# Substitutions in a nanobody against a tRNA-specific adenosine deaminase

A glutamate flanked by two valines stood out at this site, a negative charge on a run of largely hydrophobic strands bordered by loops and the target's N-terminus. The target was a tRNA-specific adenosine deaminase from Actinomycetota, and the binder was a 113-residue nanobody. The structures and effects on binding described here are presumably sensible estimates, but all were computed and none was measured.

Target sequence: MLDVAVAEARAGLAEGGIPIGAALFSVDGTLLGRGHNRRVQDDDPSMHAETAAFRNAGRQRDYRKTIMVTTLSPCWYCSGLVRQFTIGAVLIGEARTFHGGHDWLAEHGVEVTVLDDERCVGLMTDFIAARPELWNEDIGEPS

Starting nanobody: QVQLVESGGGLVQPGRSLRLSCAASGYDRIILIMAWYRQAPGKQRELVASIYIFGETKYADSVKGRFTISRDNGKNTVYLQMNSLKPEDTAVYYCNVNNRDYWGQGTQVTVSS

Computed backbone of the complex, before any changes:
């Protein structure tokens, strides 16, 4: 399941965007939706990887038995999305380059696992080194 | 309350096989990862094998090719098929879910001639 999110992150990077990918799975293994950060591609700073995957999954009746897989710890509003719809679990590629809202999610009934995946860390580390201004815009820290 | 019930241990001769089972109950979140750990006398508990909800597995180097982890998600049960057992495999085996600090009583595996 993380491989799908990594593929999305790489696709986003190849398009000139921020290399963060996500996917929503049901617990039975069905891929419901996948996506990547689209700040650059769609000129839409609100479209993070998690929101893109959620939107691309289409309307689901119940999210309690779903897993959000993401290459990077979800930001505050993506964490809010997970909690609002009671997405049952979040599988996180890494939280070294950004620590978002996953501790809050764990406190509120969401199963959280951080894999510390070196592919995910490398993608973000290299991106931040090459395009720090773009990353800073996406985390609300413009300089 | 989370309960983990390990079973299937025993005393066996080197070269023989055992199959361990562990049923998890009372865990009210999605179980992404199930694992087997073992602890020999005087040693720290060590990871033996882990398996993710969709089947990806990892093994300690000392058991690769001899042990096979599997899971039944419908029963929240993890299994460890242990083949070609060695005296060095002697330990209490514990299952674990989601890397949380919940442990059962374990099941003793003793490999001795």
């Amino acid at each position: 399941m993380l491989d799908v999110a990594v593929a999305e992150a790489r696709a986003g990077l190849a398009e000139g965007g921020i290399p963060i990918g996500a996917a929503l799975f049901s617990v039975d293994g069905t891929l419901l939706g996948r996506g990547h950060n689209r700040r650059v591609q769609d000129d839409d700073p609100s479209m993070h990887a998690e929101t893109a995957a959620f939107r691309n999954a289409g309307r689901q009746r119940d999210y309690r038995k779903t897993i959000m897989v993401t290459t990077l710890s979800p930001c505050w509003y993506c964490s809010g999305l997970v909690r609002q719809f009671t997405i049952g679990a979040v599988l996180i590629g890494e939280a070294r380059t950004f620590h978002g809202g996953h501790d809050w999610l764990a406190e509120h009934g969401v199963e959280v696992t951080v894999l510390d995946d070196e592919r995910c860390v490398g993608l973000m580390t290299d991106f931040i080194a090459a395009r720090p201004e773009l990353w800073n815009e996406d985390i609300g820290e413009p300089s | 309350q989370v309960q983990l019930v390990e079973s299937g241990g025993g005393l066996v001769q080197p070269g023989r096989s055992l199959r361990l089972s562990c049923a998890a109950s009372g865990y009210d979140r999605i179980i992404l990862i199930m694992a087997w750990y073992r602890q020999a006398p005087g040693k720290q508990r060590e990871l033996v094998a882990s398996i993710y909800i969709f089947g990806e597995t990892k093994y300690a180097d000392s058991v690769k090719g001899r042990f096979t982890i599997s899971r039944d998600n419908g029963k929240n049960t993890v299994y460890l098929q242990m083949n070609s057992l060695k005296p060095e495999d002697t330990a209490v085996y514990y299952c674990n879910v989601n890397n949380r600090d919940y442990w059962g009583q374990g099941t003793q595996v003793t490999v001795s001639s």

Residues are numbered sequentially along each chain, without an antibody numbering scheme. Every substitution was made in the binder, and each candidate was compared with its parent, the best design up to that point.

## Candidate 1: p.Tyr52Leu

Tyr52, in CDR2, rested against target Leu115. With leucine in its place, predicted binding was unchanged, and the starting design remained the parent.

Leu52 reached target Met1 and Leu91 as well as Leu115, a natural setting for an aliphatic side chain. Binder Glu56 gained a hydrogen bond to the target Met1 backbone. Meanwhile, binder Arg29 exchanged its hydrogen bonds to the backbone of target Ala106 and Val110 for a salt bridge with target Glu111. The gains and losses may have cancelled.

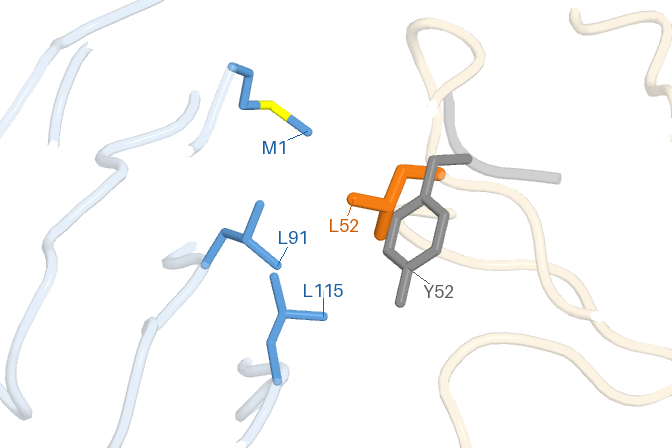
The p.Tyr52Leu substitution beside target Met1, Leu91 and Leu115, with the old side chain in gray, the new one in orange and target residues in blue. These views use one predicted model apiece and draw its polar contacts as dashes; the text follows the consensus of the predictions, so the two can differ.

## Candidate 2: p.Arg100Lys

Arg100, in CDR3, formed a salt bridge with target Glu111. The lysine version came out ahead in the prediction and became the parent.

Lys100 kept the salt bridge and added a hydrogen bond to the backbone of target Val112, while binder Leu32 picked up target Leu91. The compact ammonium group probably fitted between the carboxylate and the neighbouring backbone more easily than a broad guanidinium group did.

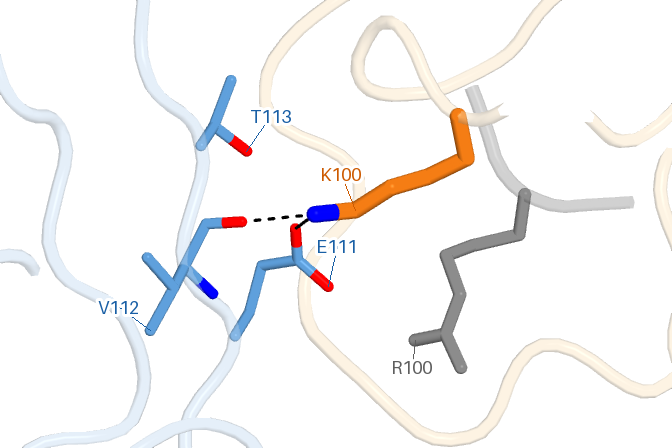
The p.Arg100Lys substitution with target Glu111, Val112 and Thr113.

## Candidate 3: p.Glu56Arg

Glu56, in CDR2, had no consistent contact with the target in the parent. Reversing its charge was predicted to be harmful, and the substitution was dropped.

Arg56 only grazed target Leu115, and binder Lys100 lost its hydrogen bond to target Val112. A positive charge may have been unwelcome near the target's N-terminus, although the direct contacts offered little explanation.

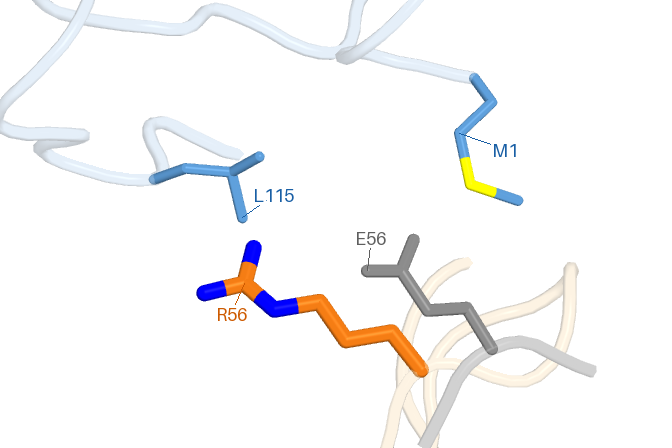
The p.Glu56Arg substitution with target Met1 and Leu115.

## Candidate 4: p.Tyr27Ile + p.Ile53Leu

Tyr27, in CDR1, donated a hydrogen bond to target Glu111, and Ile53, in CDR2, lay against target Met1 and Ile67. The double substitution was predicted to bind more weakly, so the parent stayed.

Ile27 had no hydroxyl to offer and made no lasting contact. Leu53 touched target Val27 in place of isoleucine's partners, and the bond from binder Lys100 to target Val112 disappeared. Either the missing hydroxyl or the altered branching could have been responsible.

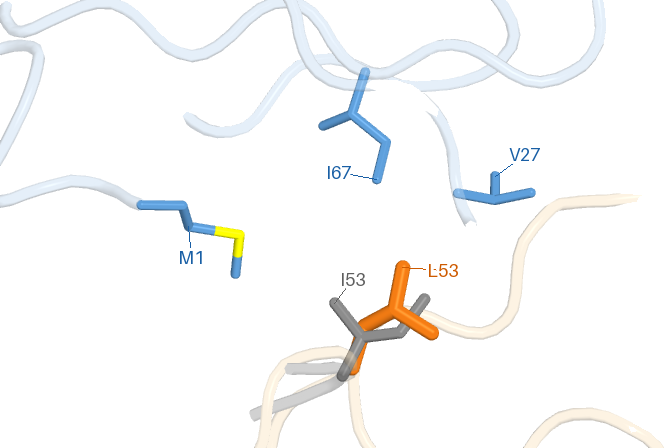
The p.Ile53Leu substitution with target Met1, Val27 and Ile67.

## Candidate 5: p.Arg29Ala

Arg29, in CDR1, hydrogen-bonded to the backbone of target Ala106 and Val110 and stretched along target Gly109, Val110 and Glu111. With alanine there, the modelled interface deteriorated, and the candidate was set aside.

Ala29 just brushed target Glu111. Binder Leu32 lost target Leu91, and binder Lys100 lost target Val112. A methyl group was presumably too short to cover the loop that arginine had followed.

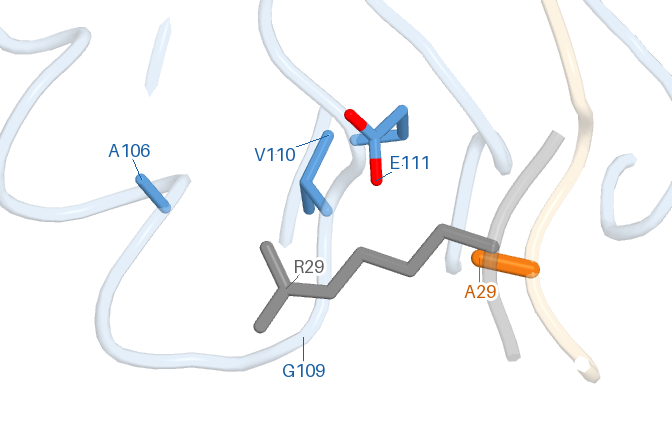
The p.Arg29Ala substitution with target Ala106, Gly109, Val110 and Glu111.

## Candidate 6: p.Ile53Val + p.Phe54Tyr

In CDR2, Ile53 contacted target Met1 and Ile67, while Phe54 sat among target Met1, Phe25, Val27 and Gly29. This pair came out far behind in the prediction and was discarded.

The shorter Val53 no longer held any contact. Tyr54 hydrogen-bonded to the backbone of target Ser26 and kept Met1 and Gly29, but left Phe25 and Val27. The new polar bond apparently did not compensate for the lost hydrophobic packing, though the cost could not be divided between the substitutions.

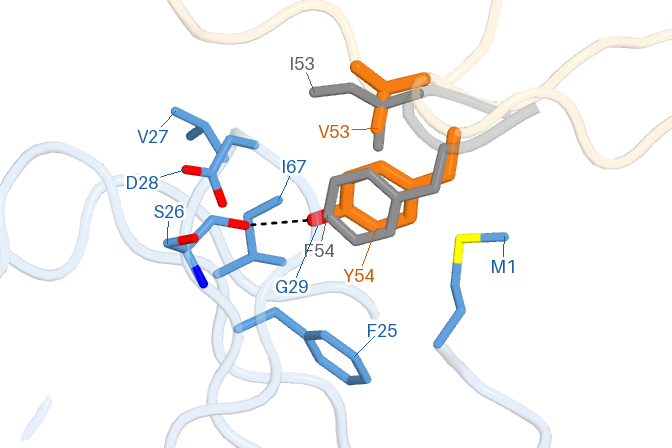
The p.Ile53Val + p.Phe54Tyr substitutions with target Met1, Phe25, Ser26, Val27, Asp28, Gly29 and Ile67.

## Candidate 7: p.Arg29Thr

The parent's Arg29 ran along target Gly109 to Glu111 and bonded to the backbone of Ala106 and Val110. Threonine reduced predicted binding and was not kept.

Thr29 made a hydrogen bond to target Glu111 but none of the loop contacts. Together with the alanine result, this suggested that the position needed reach, which a small polar group could not supply.

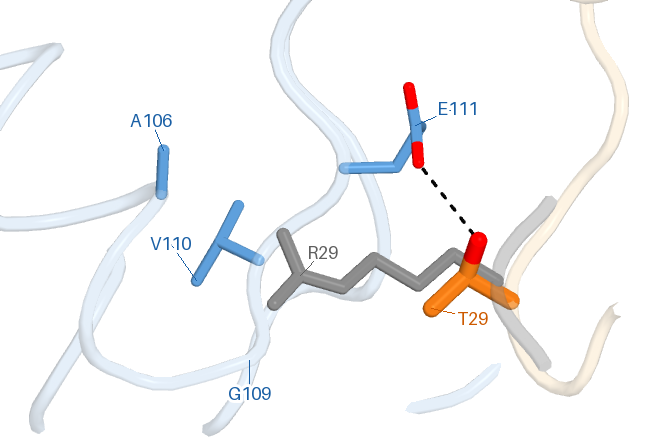
The p.Arg29Thr substitution with target Ala106, Gly109, Val110 and Glu111.

## Candidate 8: p.Glu56Tyr + p.Asn99Asp

Glu56 had no regular partner on the target, and Asn99, in CDR3, only skimmed target Thr113. The candidate fell behind in the prediction, leaving the parent in place.

Neither new residue settled against the target. Binder Ile53 lost target Met1, and binder Lys100 lost its bond to target Val112. Asp99 might have brought an unfavourable charge toward the strand bearing target Glu111, but its effect was not separated from that of Tyr56.

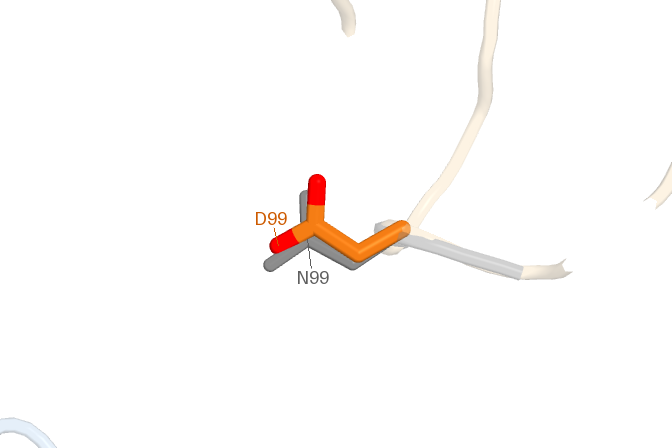
The p.Asn99Asp substitution, with the old binder laid onto the new pose and no target residue near enough to draw.

## Candidate 9: p.Lys58Asn

Lys58, in CDR2, stood clear of the target. Its replacement by asparagine was predicted to be harmless but brought no gain, so it was not carried forward.

Asn58 also stayed clear, and the other contacts were undisturbed. The position probably lay outside the working interface.

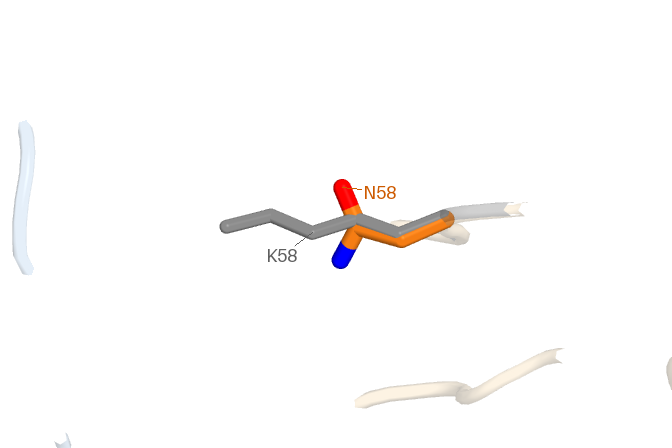
The p.Lys58Asn substitution, with no target residue near enough to draw.

## Candidate 10: p.Asn98Lys

Asn98, in CDR3, lay against target Glu111 and hydrogen-bonded to it. With lysine, the nanobody was predicted to bind more weakly, and asparagine was retained.

Despite its complementary charge, Lys98 formed no salt bridge and made only glancing contact with target Glu111 and Thr113. Binder Lys100 again lost target Val112. The short amide likely matched a spacing that the longer side chain overshot.

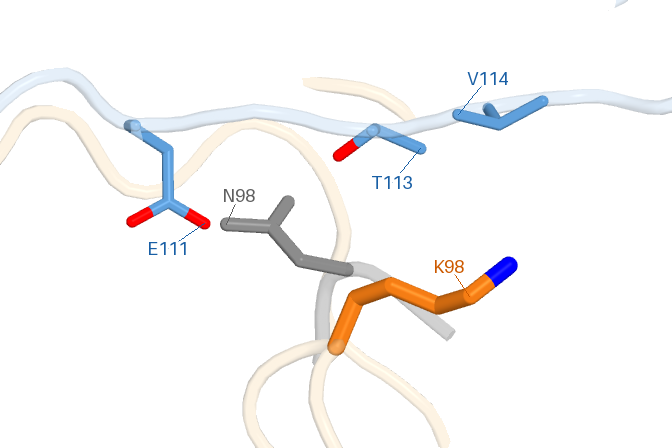
The p.Asn98Lys substitution with target Glu111, Thr113 and Val114.

## Candidate 11: p.Glu56Phe

Glu56 still lacked a persistent target contact in the parent. Phenylalanine here reduced predicted binding and was rejected.

Phe56 found no partner either, while binder Leu32 lost target Leu91 and binder Lys100 lost target Val112. Every candidate lacking Glu56 had fallen behind in the prediction. An acidic residue may have suited the neighbourhood of the target's N-terminus, but the parent's contacts did not establish this.

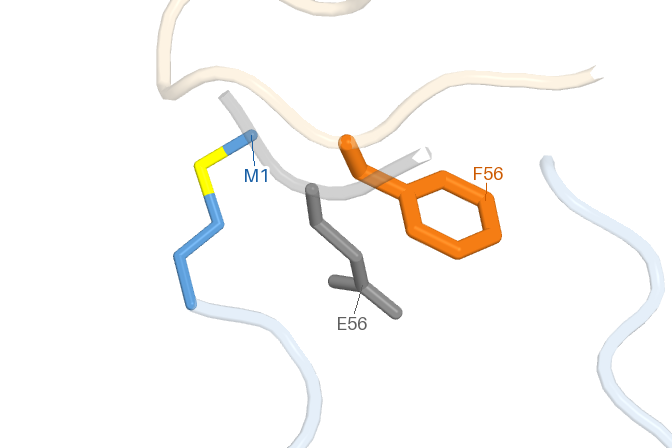
The p.Glu56Phe substitution with target Met1.

## Candidate 12: p.Tyr27Asp

Tyr27 offered its hydroxyl to target Glu111. Aspartate left predicted binding about the same, and the parent was kept.

Asp27 did not engage the target, and binder Arg29 lost its bonds to the backbone of target Ala106 and Val110. The tyrosine's hydrogen bond thus seemed dispensable. As in candidate 1, so did those particular arginine bonds, which hinted that Arg29 contributed more through its length or charge.

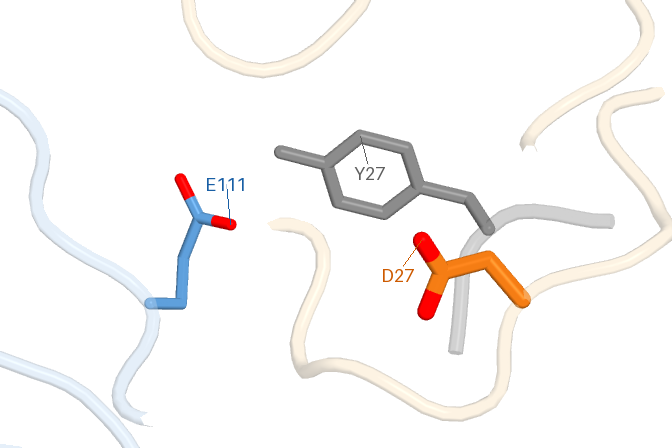
The p.Tyr27Asp substitution with target Glu111.

## Candidate 13: p.Ile30Met

Ile30, in CDR1, touched target Val27, Gly88 and Ala89 in the parent. Methionine improved predicted binding, and this candidate took over as parent.

Met30 kept those neighbours and extended to target Lys65 and Ile67. Elsewhere, binder Ile33 met target Thr113 and binder Asn99 hydrogen-bonded to the backbone of target Val114, although binder Ile53 lost target Ile67. The longer, flexible side chain probably filled this hollow better than branched isoleucine, letting the nanobody settle along the strands.

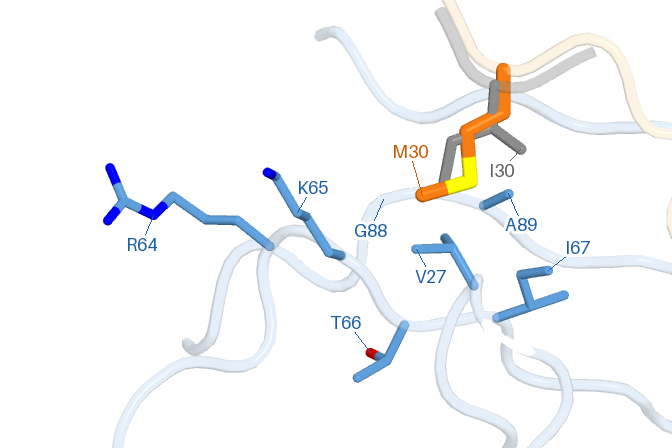
The p.Ile30Met substitution with target Val27, Arg64, Lys65, Thr66, Ile67, Gly88 and Ala89.

## Candidate 14: p.Ile33Leu + p.Tyr52Leu

Ile33, in CDR1, contacted target Thr113, and Tyr52, in CDR2, leaned on target Leu115. With both changed to leucine, the modelled interface improved, giving a new parent.

Leu33 spanned target Thr113 and Leu115, and Leu52 gathered target Met1, Leu91 and Leu115. Binder Phe54 added target Asp28 and Ile67. The leucines plausibly formed a continuous hydrophobic surface around target Leu115. Leu52 alone had made no predicted difference on an earlier parent, and Leu33 was never tested alone, so the credit belonged to the pair.

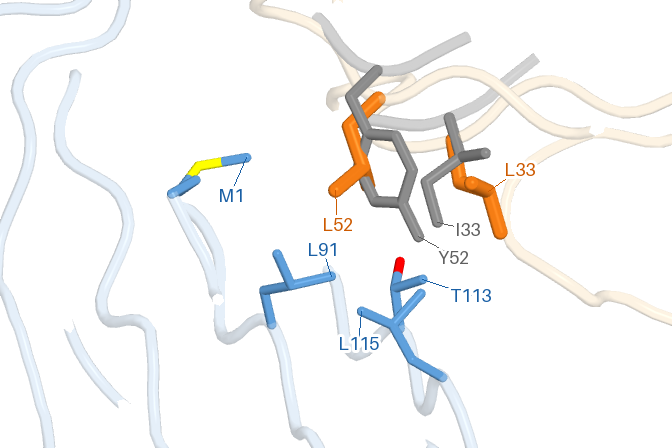
The p.Ile33Leu + p.Tyr52Leu substitutions with target Met1, Leu91, Thr113 and Leu115.

## Candidate 15: p.Phe54Ile

Phe54, in CDR2, was now surrounded by target Met1, Phe25, Val27, Asp28, Gly29 and Ile67. Isoleucine was predicted to be very harmful and was not adopted.

Ile54 held only target Met1 and Gly29. Binder Met30 lost target Lys65, and binder Leu33 lost target Leu115. Hydrophobicity alone seemed insufficient. Like tyrosine earlier, isoleucine missed target Phe25 and Val27, suggesting that the pocket suited a flat ring without a polar tip.

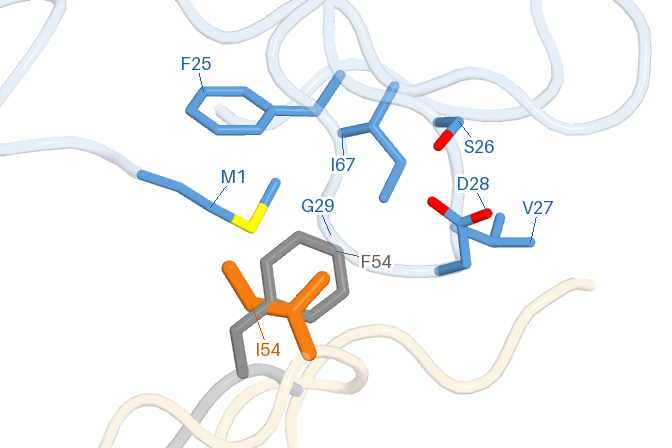
The p.Phe54Ile substitution with target Met1, Phe25, Ser26, Val27, Asp28, Gly29 and Ile67.

## Candidate 16: p.Asn98Tyr

Asn98, in CDR3, remained hydrogen-bonded to target Glu111 and in close contact with it. Tyrosine reduced predicted binding sharply, and the parent stood.

Tyr98 lay on target Thr113 and gave up Glu111. Binder Arg29 shifted its backbone bonding from target Ala106 and Val110 to Gly109. As with lysine, a larger residue probably could not place its donor where asparagine had.

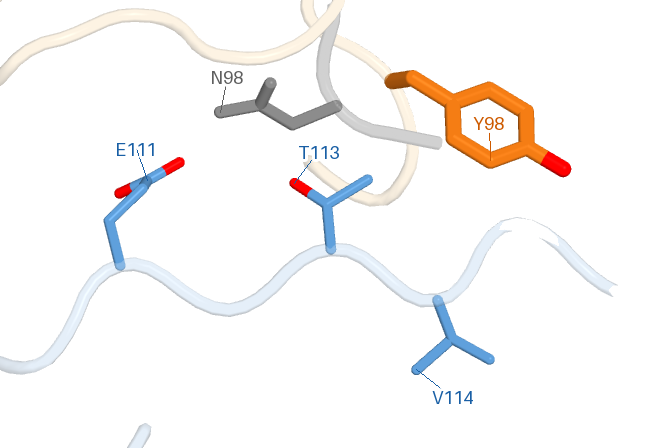
The p.Asn98Tyr substitution with target Glu111, Thr113 and Val114.

## The final design and what the target wanted

Candidate 14 was the best design overall, carrying p.Ile30Met + p.Ile33Leu + p.Tyr52Leu + p.Arg100Lys. It came out far ahead of the starting nanobody in the prediction, and its interface was modelled with confidence.

Final nanobody: QVQLVESGGGLVQPGRSLRLSCAASGYDRMILLMAWYRQAPGKQRELVASILIFGETKYADSVKGRFTISRDNGKNTVYLQMNSLKPEDTAVYYCNVNNKDYWGQGTQVTVSS

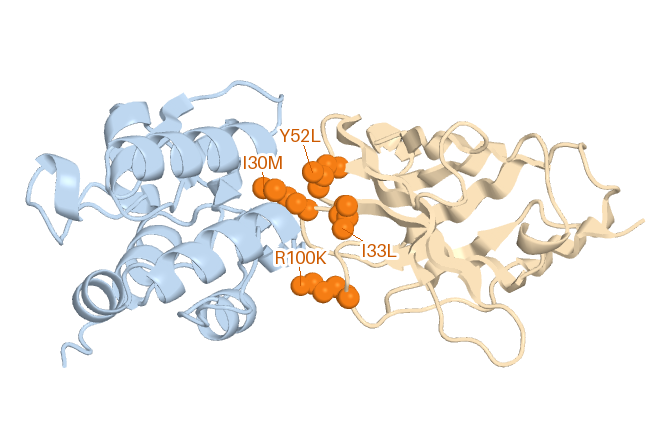
The final complex, with the target in pale blue, the binder in pale orange and the side chains that differ from the start as orange spheres.

Around target Glu111, the predictions favored polar side chains of the right length: a short amide at binder position 98, a lysine at 100 that also reached the target Val112 backbone, and a long arginine at 29 along the adjoining loop. Binder Asn99 added a bond to the target Val114 backbone.

Across the hydrophobic surface, they favored Phe54 beside target Phe25 and Val27, a flexible Met30 reaching target Ile67, and Leu33 together with Leu52 around target Leu115, supported by binder Leu32 and Ile53. They also favored keeping Glu56, which bonded to the target Met1 backbone in the final model despite the like charge of target Asp3 nearby. Binder positions 27 and 58 tolerated aspartate and asparagine, respectively.

The changes to avoid, according to the predictions, were short residues at 29, large ones at 98, arginine or aromatics at 56, and loss of the phenylalanine at 54. Both candidates that altered Ile53 also fell behind, though each carried a second substitution.